Student: The target is a periplasmic heavy metal sensor from Rhodospirillales.

Target sequence: MGREFLSRWALPASLAFNVFLATVLFMREPGFPPGPPGGPGGPGGPGGPPTPLHLAERLAADLPAADAAILRAAVQSRSQAVEYQWRVWTGMPERARTALAAPDFNAEALRAILAEGREAHYAVDGLIAEVVLDAASGLSAESRQAIARWRPPHPPKGGPPPPR

Starting minibinder: MDLEDMTFSELIDEVDEAIDEGDTDGMADALYALVKKKEAGEDEGFDEDSKDFIFFAAMKLMRLVPSEEIFILGIKVYEVILPP

Here is the predicted structure of the unmutated complex.
């Protein structure tokens, strides 16, 4: 239903999508404010909220030391911009819920908040791509291939594989 | 098998297979089922590694499928994996 809803564009589909979006965001269990970046379990720390910078550090830790240093330097050069855009993206759901619940509902304000969130997400993705491009010429071919196929570890299906 | 009947760990495996196959529809379906499991508290096996993996998969899907529906799913995934 949801995925197919968007495959058909139109003004009526756009309006229904905004209501669907608001319903999904509004029905989130009211909860814990996200911790600030750099608080307990901040970016790159154990137990903190997941962030793109945390994933970048996990990736760097899987590379040989010289290549890890190159990647970390590229990450560092863009870390403030990533953190800024990430805060915009992570702050958007609460702003959207507030706009939805306003006594004087304003669809244009909600639409602008959602657009800001989308742009922040695309900006983060672009910054990550720039980090990889900045590092790429200095990385070994092996490390470039490791980056291309990298994903965080997770438990194997059905338990540990047998040796050999 | 119906994704609704799978466990949390089985859904993680479904996402991992979908990434290997380039099956973005499968990624979306399995991630949506994971959100429902998390919301119901049926998240046995959730740990720091699966948290990072789910986050990675959502980010990858949003990059691969730039649609409003997938954007919403990505927000929802992020919110259900936040620490309490």
């Amino acid at each position: 239903m949801g995925r197919e809803f968007l495959s058909r564009w139109a003004l009526p589909a756009s309006l229904a999508f905004n209501v669907f979006l608001a319903t999904v965001l509004f029905m989130r269990e009211p909860g814990f404010p996200p911790g600030p970046p750099g608080g307990p379990g901040g970016p790159g720390g154990p137990g903190g909220p997941p962030t793109p910078l945390h994933l970048a550090e996990r990736l760097a830790a899987d590379l040989p030391a010289a290549d890890a240093a190159i990647l970390r330097a590229a990450v560092q050069s863009r870390s403030q911009a990533v953190e800024y855009q990430w805060r915009v993206w992570t702050g958007m759901p609460e702003r959207a819920r507030t706009a939805l619940a306003a006594p004087d509902f304003n669809a244009e304000a909600l639409r602008a908040i959602l657009a800001e969130g989308r742009e922040a997400h695309y900006a983060v993705d672009g910054l990550i791509a720039e980090v990889v491009l900045d590092a790429a010429s200095g990385l070994s071919a092996e490390s470039r291939q490791a980056i291309a196929r990298w994903r965080p570890p997770h438990p194997p299906k059905g338990g540990p594989p047998p040796p050999r | 098998m119906d994704l609704e009947d799978m466990t949390f760990s089985e859904l993680i495996d479904e996402v991992d297979e979908a990434i290997d196959e380039g099956d973005t529809d499968g990624m979306a379906d399995a991630l949506y089922a994971l959100v429902k499991k998390k919301e119901a508290g049926e998240d046995e096996g959730f740990d720091e590694d699966s948290k990072d993996f789910i986050f990675f998969a959502a980010m990858k899907l949003m990059r691969l499928v730039p649609s409003e529906e997938i954007f919403i799913l990505g927000i929802k995934v992020y919110e259900v994996i936040l620490p309490p």

Tutor: Every structure and every effect on binding here is a computational prediction, not a measurement.

Student: What does D13L do to the binder?

Tutor: It is favored by the calculation and becomes the parent sequence. In helix 1, D13 rests against target K157, whereas leucine only grazes target P156. Binder P83 also picks up target G48, but these small changes do not clearly explain the gain.

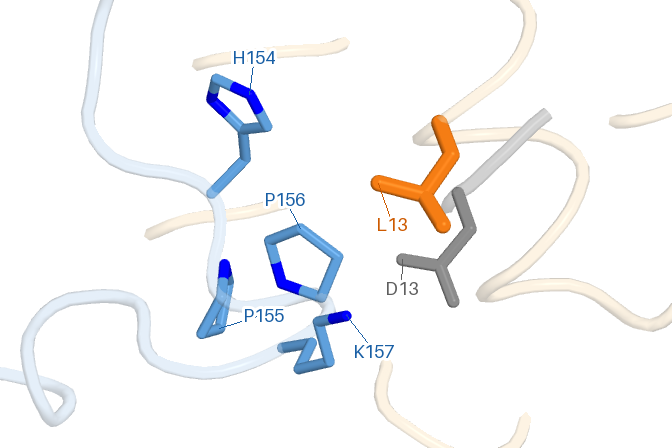
D13L near target P156 and K157, with the old side chain gray, the new one orange and target residues blue. These views use one predicted model apiece and draw its polar contacts as dashes; a bond that most other predictions lack is treated as absent in the text.

Student: How about E69I+F71Q+I81V, in helix 4?

Tutor: The calculation strongly disfavors it. Position 69 trades target L6 for W9, and V81 lets go of target P50. Q71 keeps target R118 and reaches L114, but loses the ring's contacts with M92 and G117. The binder shifts, and no single mutation can be blamed.

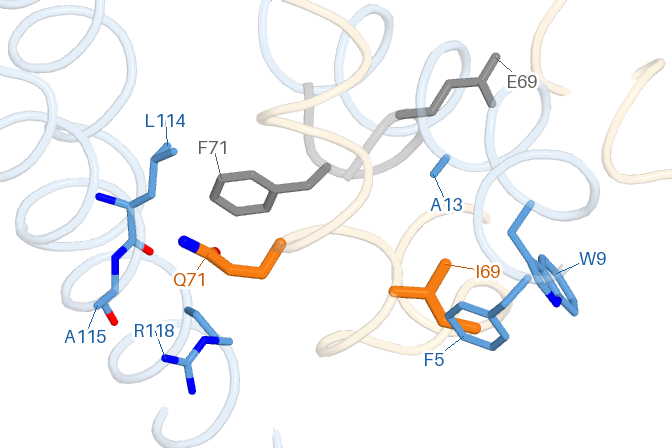
F71Q and E69I near target W9, L114 and R118, with the old binder laid onto the new pose.

Student: And D20E+D49T+K51Y?

Tutor: This design is heavily disfavored, and the binder cannot be placed reliably. In the parent sequence, D20 and D49 form salt bridges with target R151 and R58, while K51 hydrogen-bonds to the target's G48 backbone. Disturbing these polar anchors together may be too much.

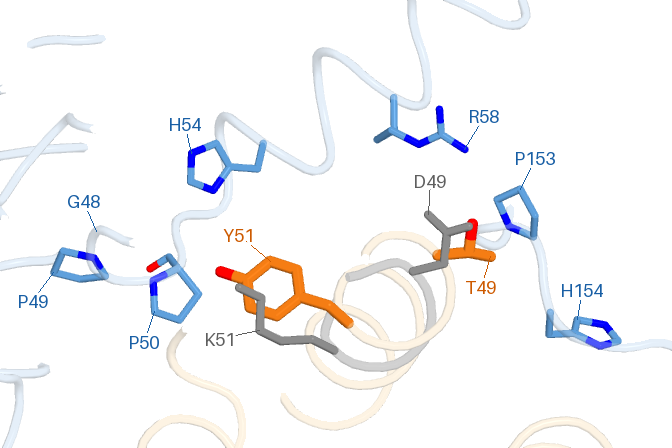
K51Y and D49T near target G48, P50 and R58.

Student: What happens with L13D+Y32E+M59R?

Tutor: The calculation is about indifferent, so the parent sequence stays. R59 turns methionine's glancing contacts into packing against target W86, hydrogen bonds to H121 and a salt bridge with D125. Binder position 32 has no lasting contact either way. Undoing the favored D13L may offset a gain from arginine.

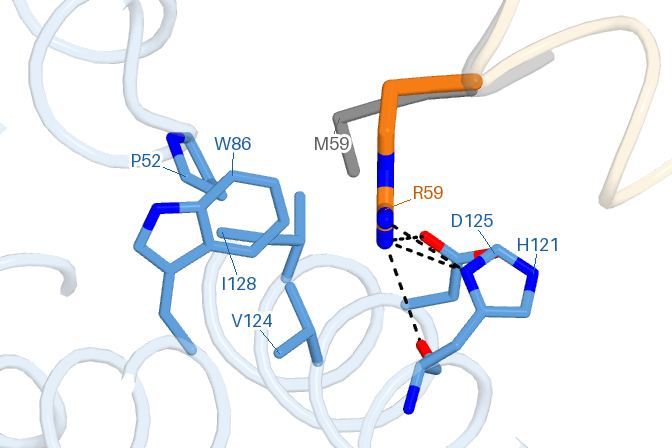
M59R beside target W86, H121 and D125.

Student: What about D49E+F53S+E79W?

Tutor: It is disfavored. E49 preserves the bridge to target R58, but S53 offers only a hydrogen bond to target R151, where phenylalanine lies against R151, P152 and H154. W79 exchanges a salt bridge with target R28 for packing around W89 and P93. Either trade could be costly, and the binder shifts.

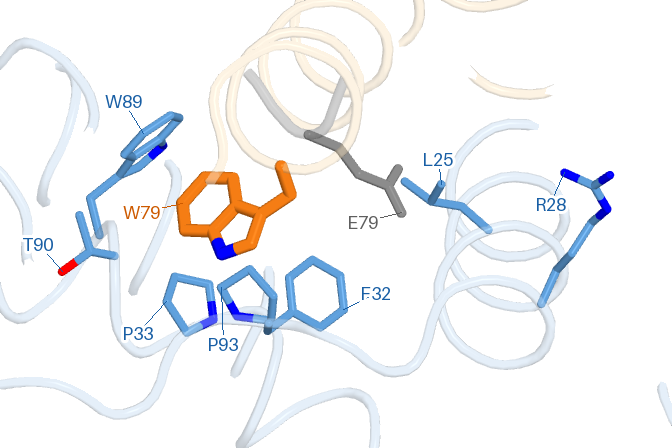
E79W among target R28, F32, W89 and P93.

Student: And F56I alone?

Tutor: The calculation disfavors it by a wide margin. From helix 3, F56 spans target L55, W150, R151 and P152. Isoleucine keeps only L55 and P152, the binder moves, and its D52 loses a hydrogen bond to target H54. Being hydrophobic seems insufficient here without the ring's reach.

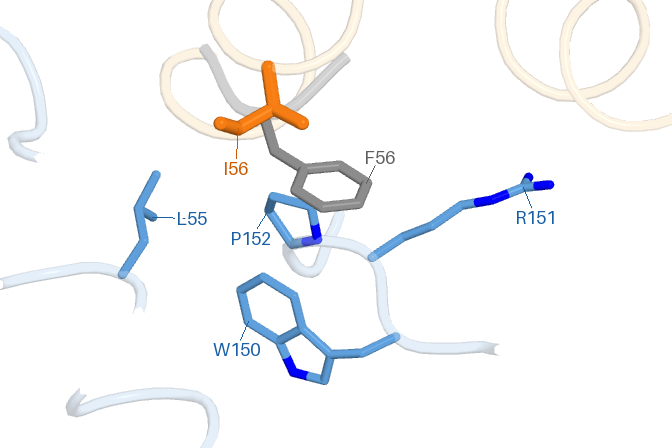
F56I against target L55, W150, R151 and P152.

Student: How does P66K+F71Y+E79I fare?

Tutor: It comes out disfavored. The loop's P66 sits against target Y122, which lysine merely brushes. Y71 retains target R118 but loses M92 and G117, and I79 gives up the bridge to target R28. All three sites lose contact as the binder shifts, so the cause is unresolved.

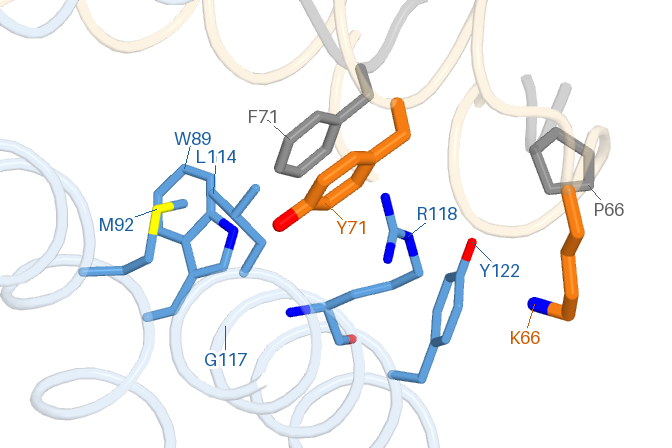
F71Y and P66K near target M92, R118 and Y122.

Student: What of A28L+E79I+L82Q?

Tutor: This too is disfavored. Binder position 28 stays off the interface, I79 touches target P93 instead of pairing with R28, and Q82 keeps target P49 but loses F32. Removing the acid at 79 is a recurring suspect, though always alongside other mutations.

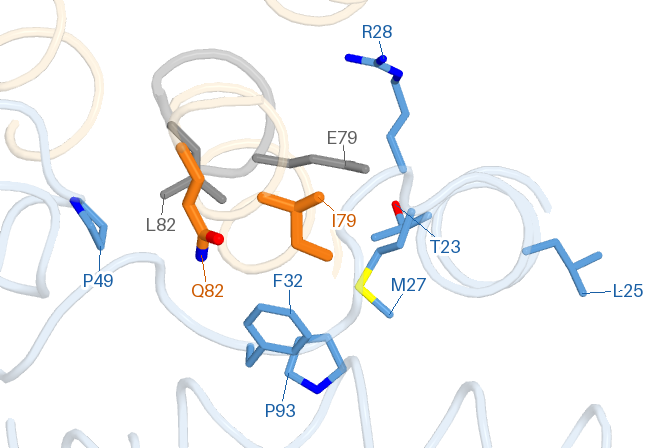
E79I and L82Q near target R28, F32, P49 and P93.

Student: Does A28D matter on its own?

Tutor: Yes, the calculation disfavors it. Neither side chain at this helix 2 position holds a contact with the target. Binder Y78 loses its hydrogen bond to the target's P50 backbone, but that also happens in the neutral L13D+Y32E+M59R, so the contacts leave this unexplained.

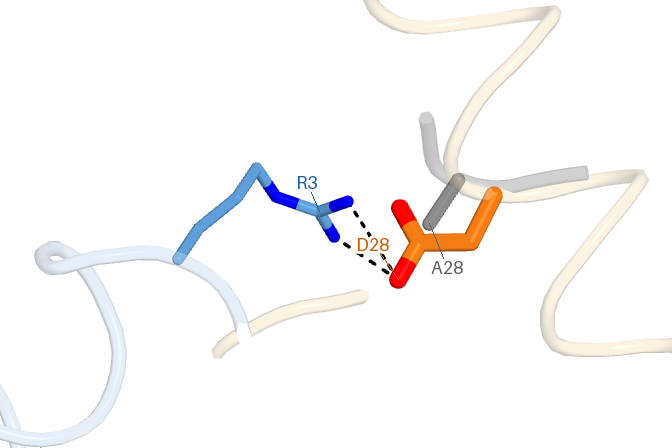
A28D with target R3.

Student: What comes of D52F+F71D+E79Y?

Tutor: It is strongly disfavored, and the binder docks differently. F52 still lies against target H54 and R58, but cannot supply aspartate's hydrogen bond and salt bridge. D71 pairs with target R118 while losing M92 and G117, and Y79 leaves target R28 for L100. The new charge pair apparently cannot cover these losses.

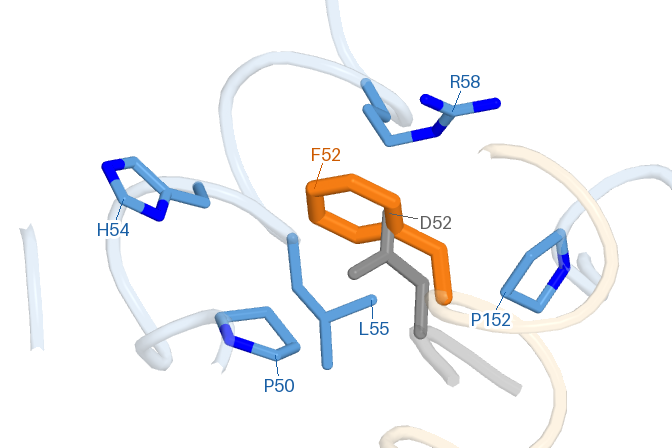
D52F among target H54, L55, R58 and P152.

Student: And I75Y+K76R+P83A?

Tutor: The calculation favors this design, which becomes the parent sequence. I75 touches only target M92, while tyrosine also packs against W89 and P93 and hydrogen-bonds to W89's side chain and backbone. Position 76 has no lasting contact, and A83 keeps target P49 but drops G48. Tyrosine is the likeliest contributor, though the binder also shifts and its E79 gains a bridge to target R97.

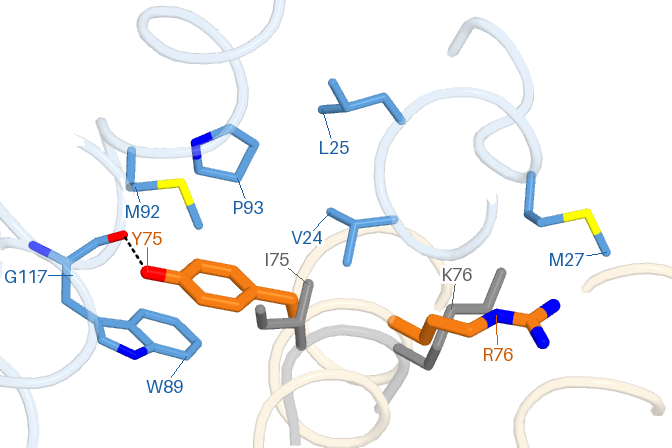
I75Y and K76R near target W89, M92 and P93.

Student: What does D16P+P66I+Y78L do?

Tutor: It is sharply disfavored, with no dependable placement of the binder. D16 holds target R151 through a salt bridge and a backbone hydrogen bond, P66 meets target Y122, and Y78 covers target P49, W86, W89 and T90. Proline at 16 removes the charge and may distort helix 1, but any of the three could be responsible.

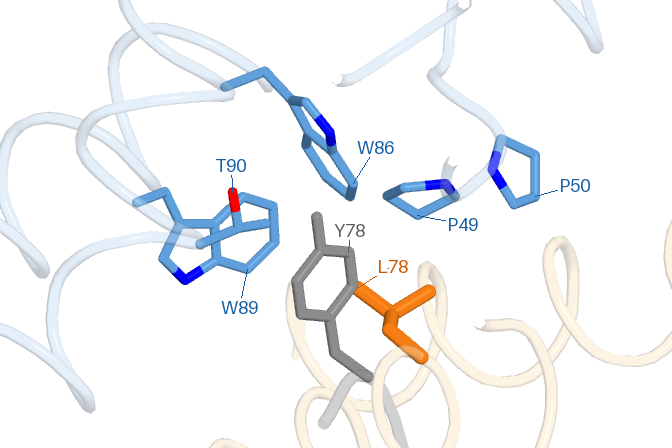
Y78L beside target P49, W86, W89 and T90.

Student: How about F55L by itself?

Tutor: It is roughly neutral in the calculation and is not kept. Leucine loses target P52 but retains target P50, T51, L55 and W86. This position, unlike 56, appears to manage without a ring.

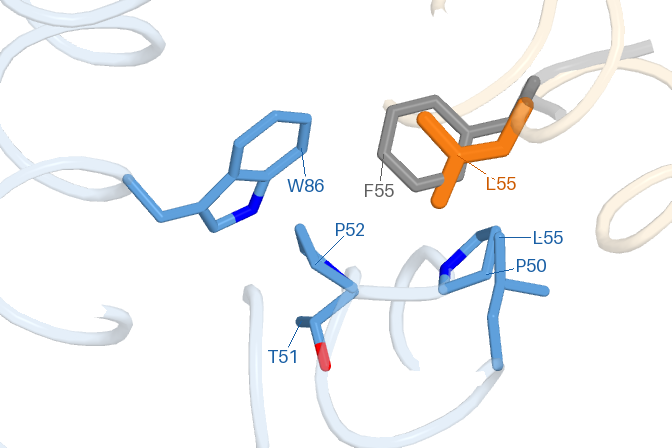
F55L against target P50, T51, L55 and W86.

Student: And K36L+F71Y+Y75V?

Tutor: It comes out about level, leaving the parent sequence in place. V75 still touches target W89 but loses the hydrogen bonds, along with M92 and P93. Y71 leaves target M92 and G117 and hydrogen-bonds to W89 and the R118 backbone, while L36 finds target F5. Gains and losses may cancel.

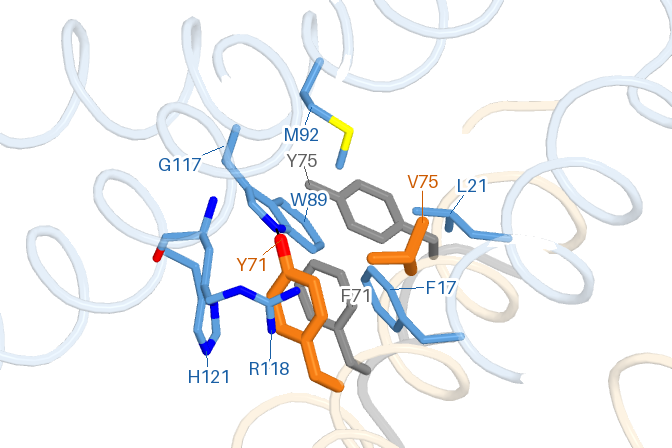
F71Y and Y75V near target W89, M92, R118 and H121.

Student: What about D52E+Y75F+P84S?

Tutor: The calculation strongly disfavors it. The longer E52 keeps its polar links to target H54 and R58 but no longer packs against target L55 and P152. F75 preserves tyrosine's packing without its hydrogen bonds to target W89, and S84 loses only faint contacts. Acid length or the missing hydroxyl could matter, conservative as both changes look.

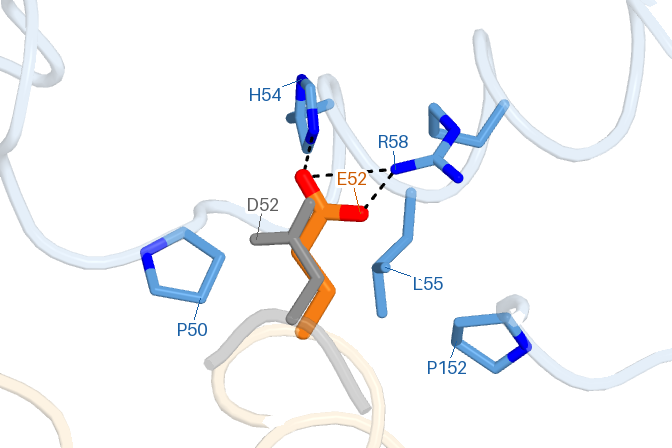
D52E among target H54, L55, R58 and P152.

Student: How does K51R+F55L+F71E do?

Tutor: It is favored and becomes the parent sequence. E71 gives up target M92 and G117, stays against R118, and hydrogen-bonds to W89 and H121. R51 keeps target P50 but loses the bond to G48, and binder L55 retains most of phenylalanine's packing. Since F55L alone is neutral, glutamate's hydrogen bonds are a plausible explanation, though not an isolated one.

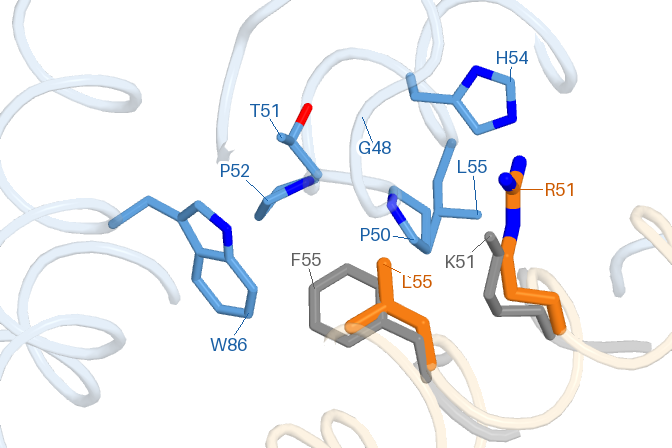
F55L and K51R near target G48, P50, T51 and W86.

Student: Which design is best overall?

Tutor: That last one, carrying D13L+K51R+F55L+F71E+I75Y+K76R+P83A. The calculation favors it greatly over the start, and its interface is confidently predicted.

Final sequence: MDLEDMTFSELILEVDEAIDEGDTDGMADALYALVKKKEAGEDEGFDEDSRDFILFAAMKLMRLVPSEEIEILGYRVYEVILAP

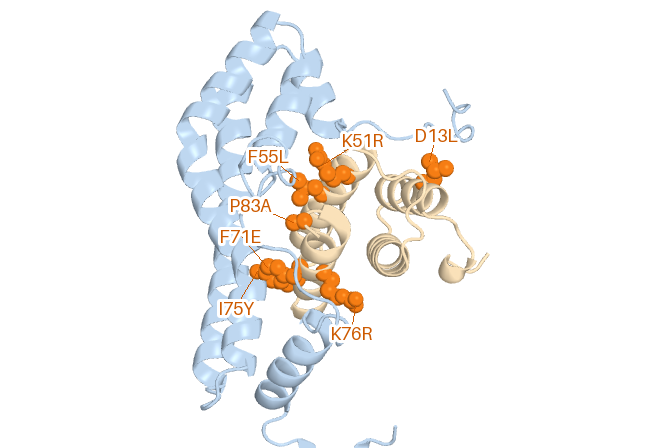
The final complex, with the target pale blue, the binder pale orange and side chains that differ from the start as orange spheres.

Student: So what does this target want from a binder?

Tutor: The predictions favor acids facing its arginines: binder D16 and D20 at target R151, D49 and D52 at target R58, and E79 at target R28 and R97. They favor keeping the rings of F53 and F56 against the target's W150 to H154 loop, and Y78 against target W86 and W89. Leucine is preferred to aspartate at binder position 13 and suffices at 55. Around target W89 and H121, favored designs combine packing with hydrogen bonds, here from binder Y75 and E71.

The clearest mutations to avoid are F56I and A28D, each disfavored alone. Designs replacing binder D52 or E79 are also consistently disfavored, although that evidence comes only from combined mutations.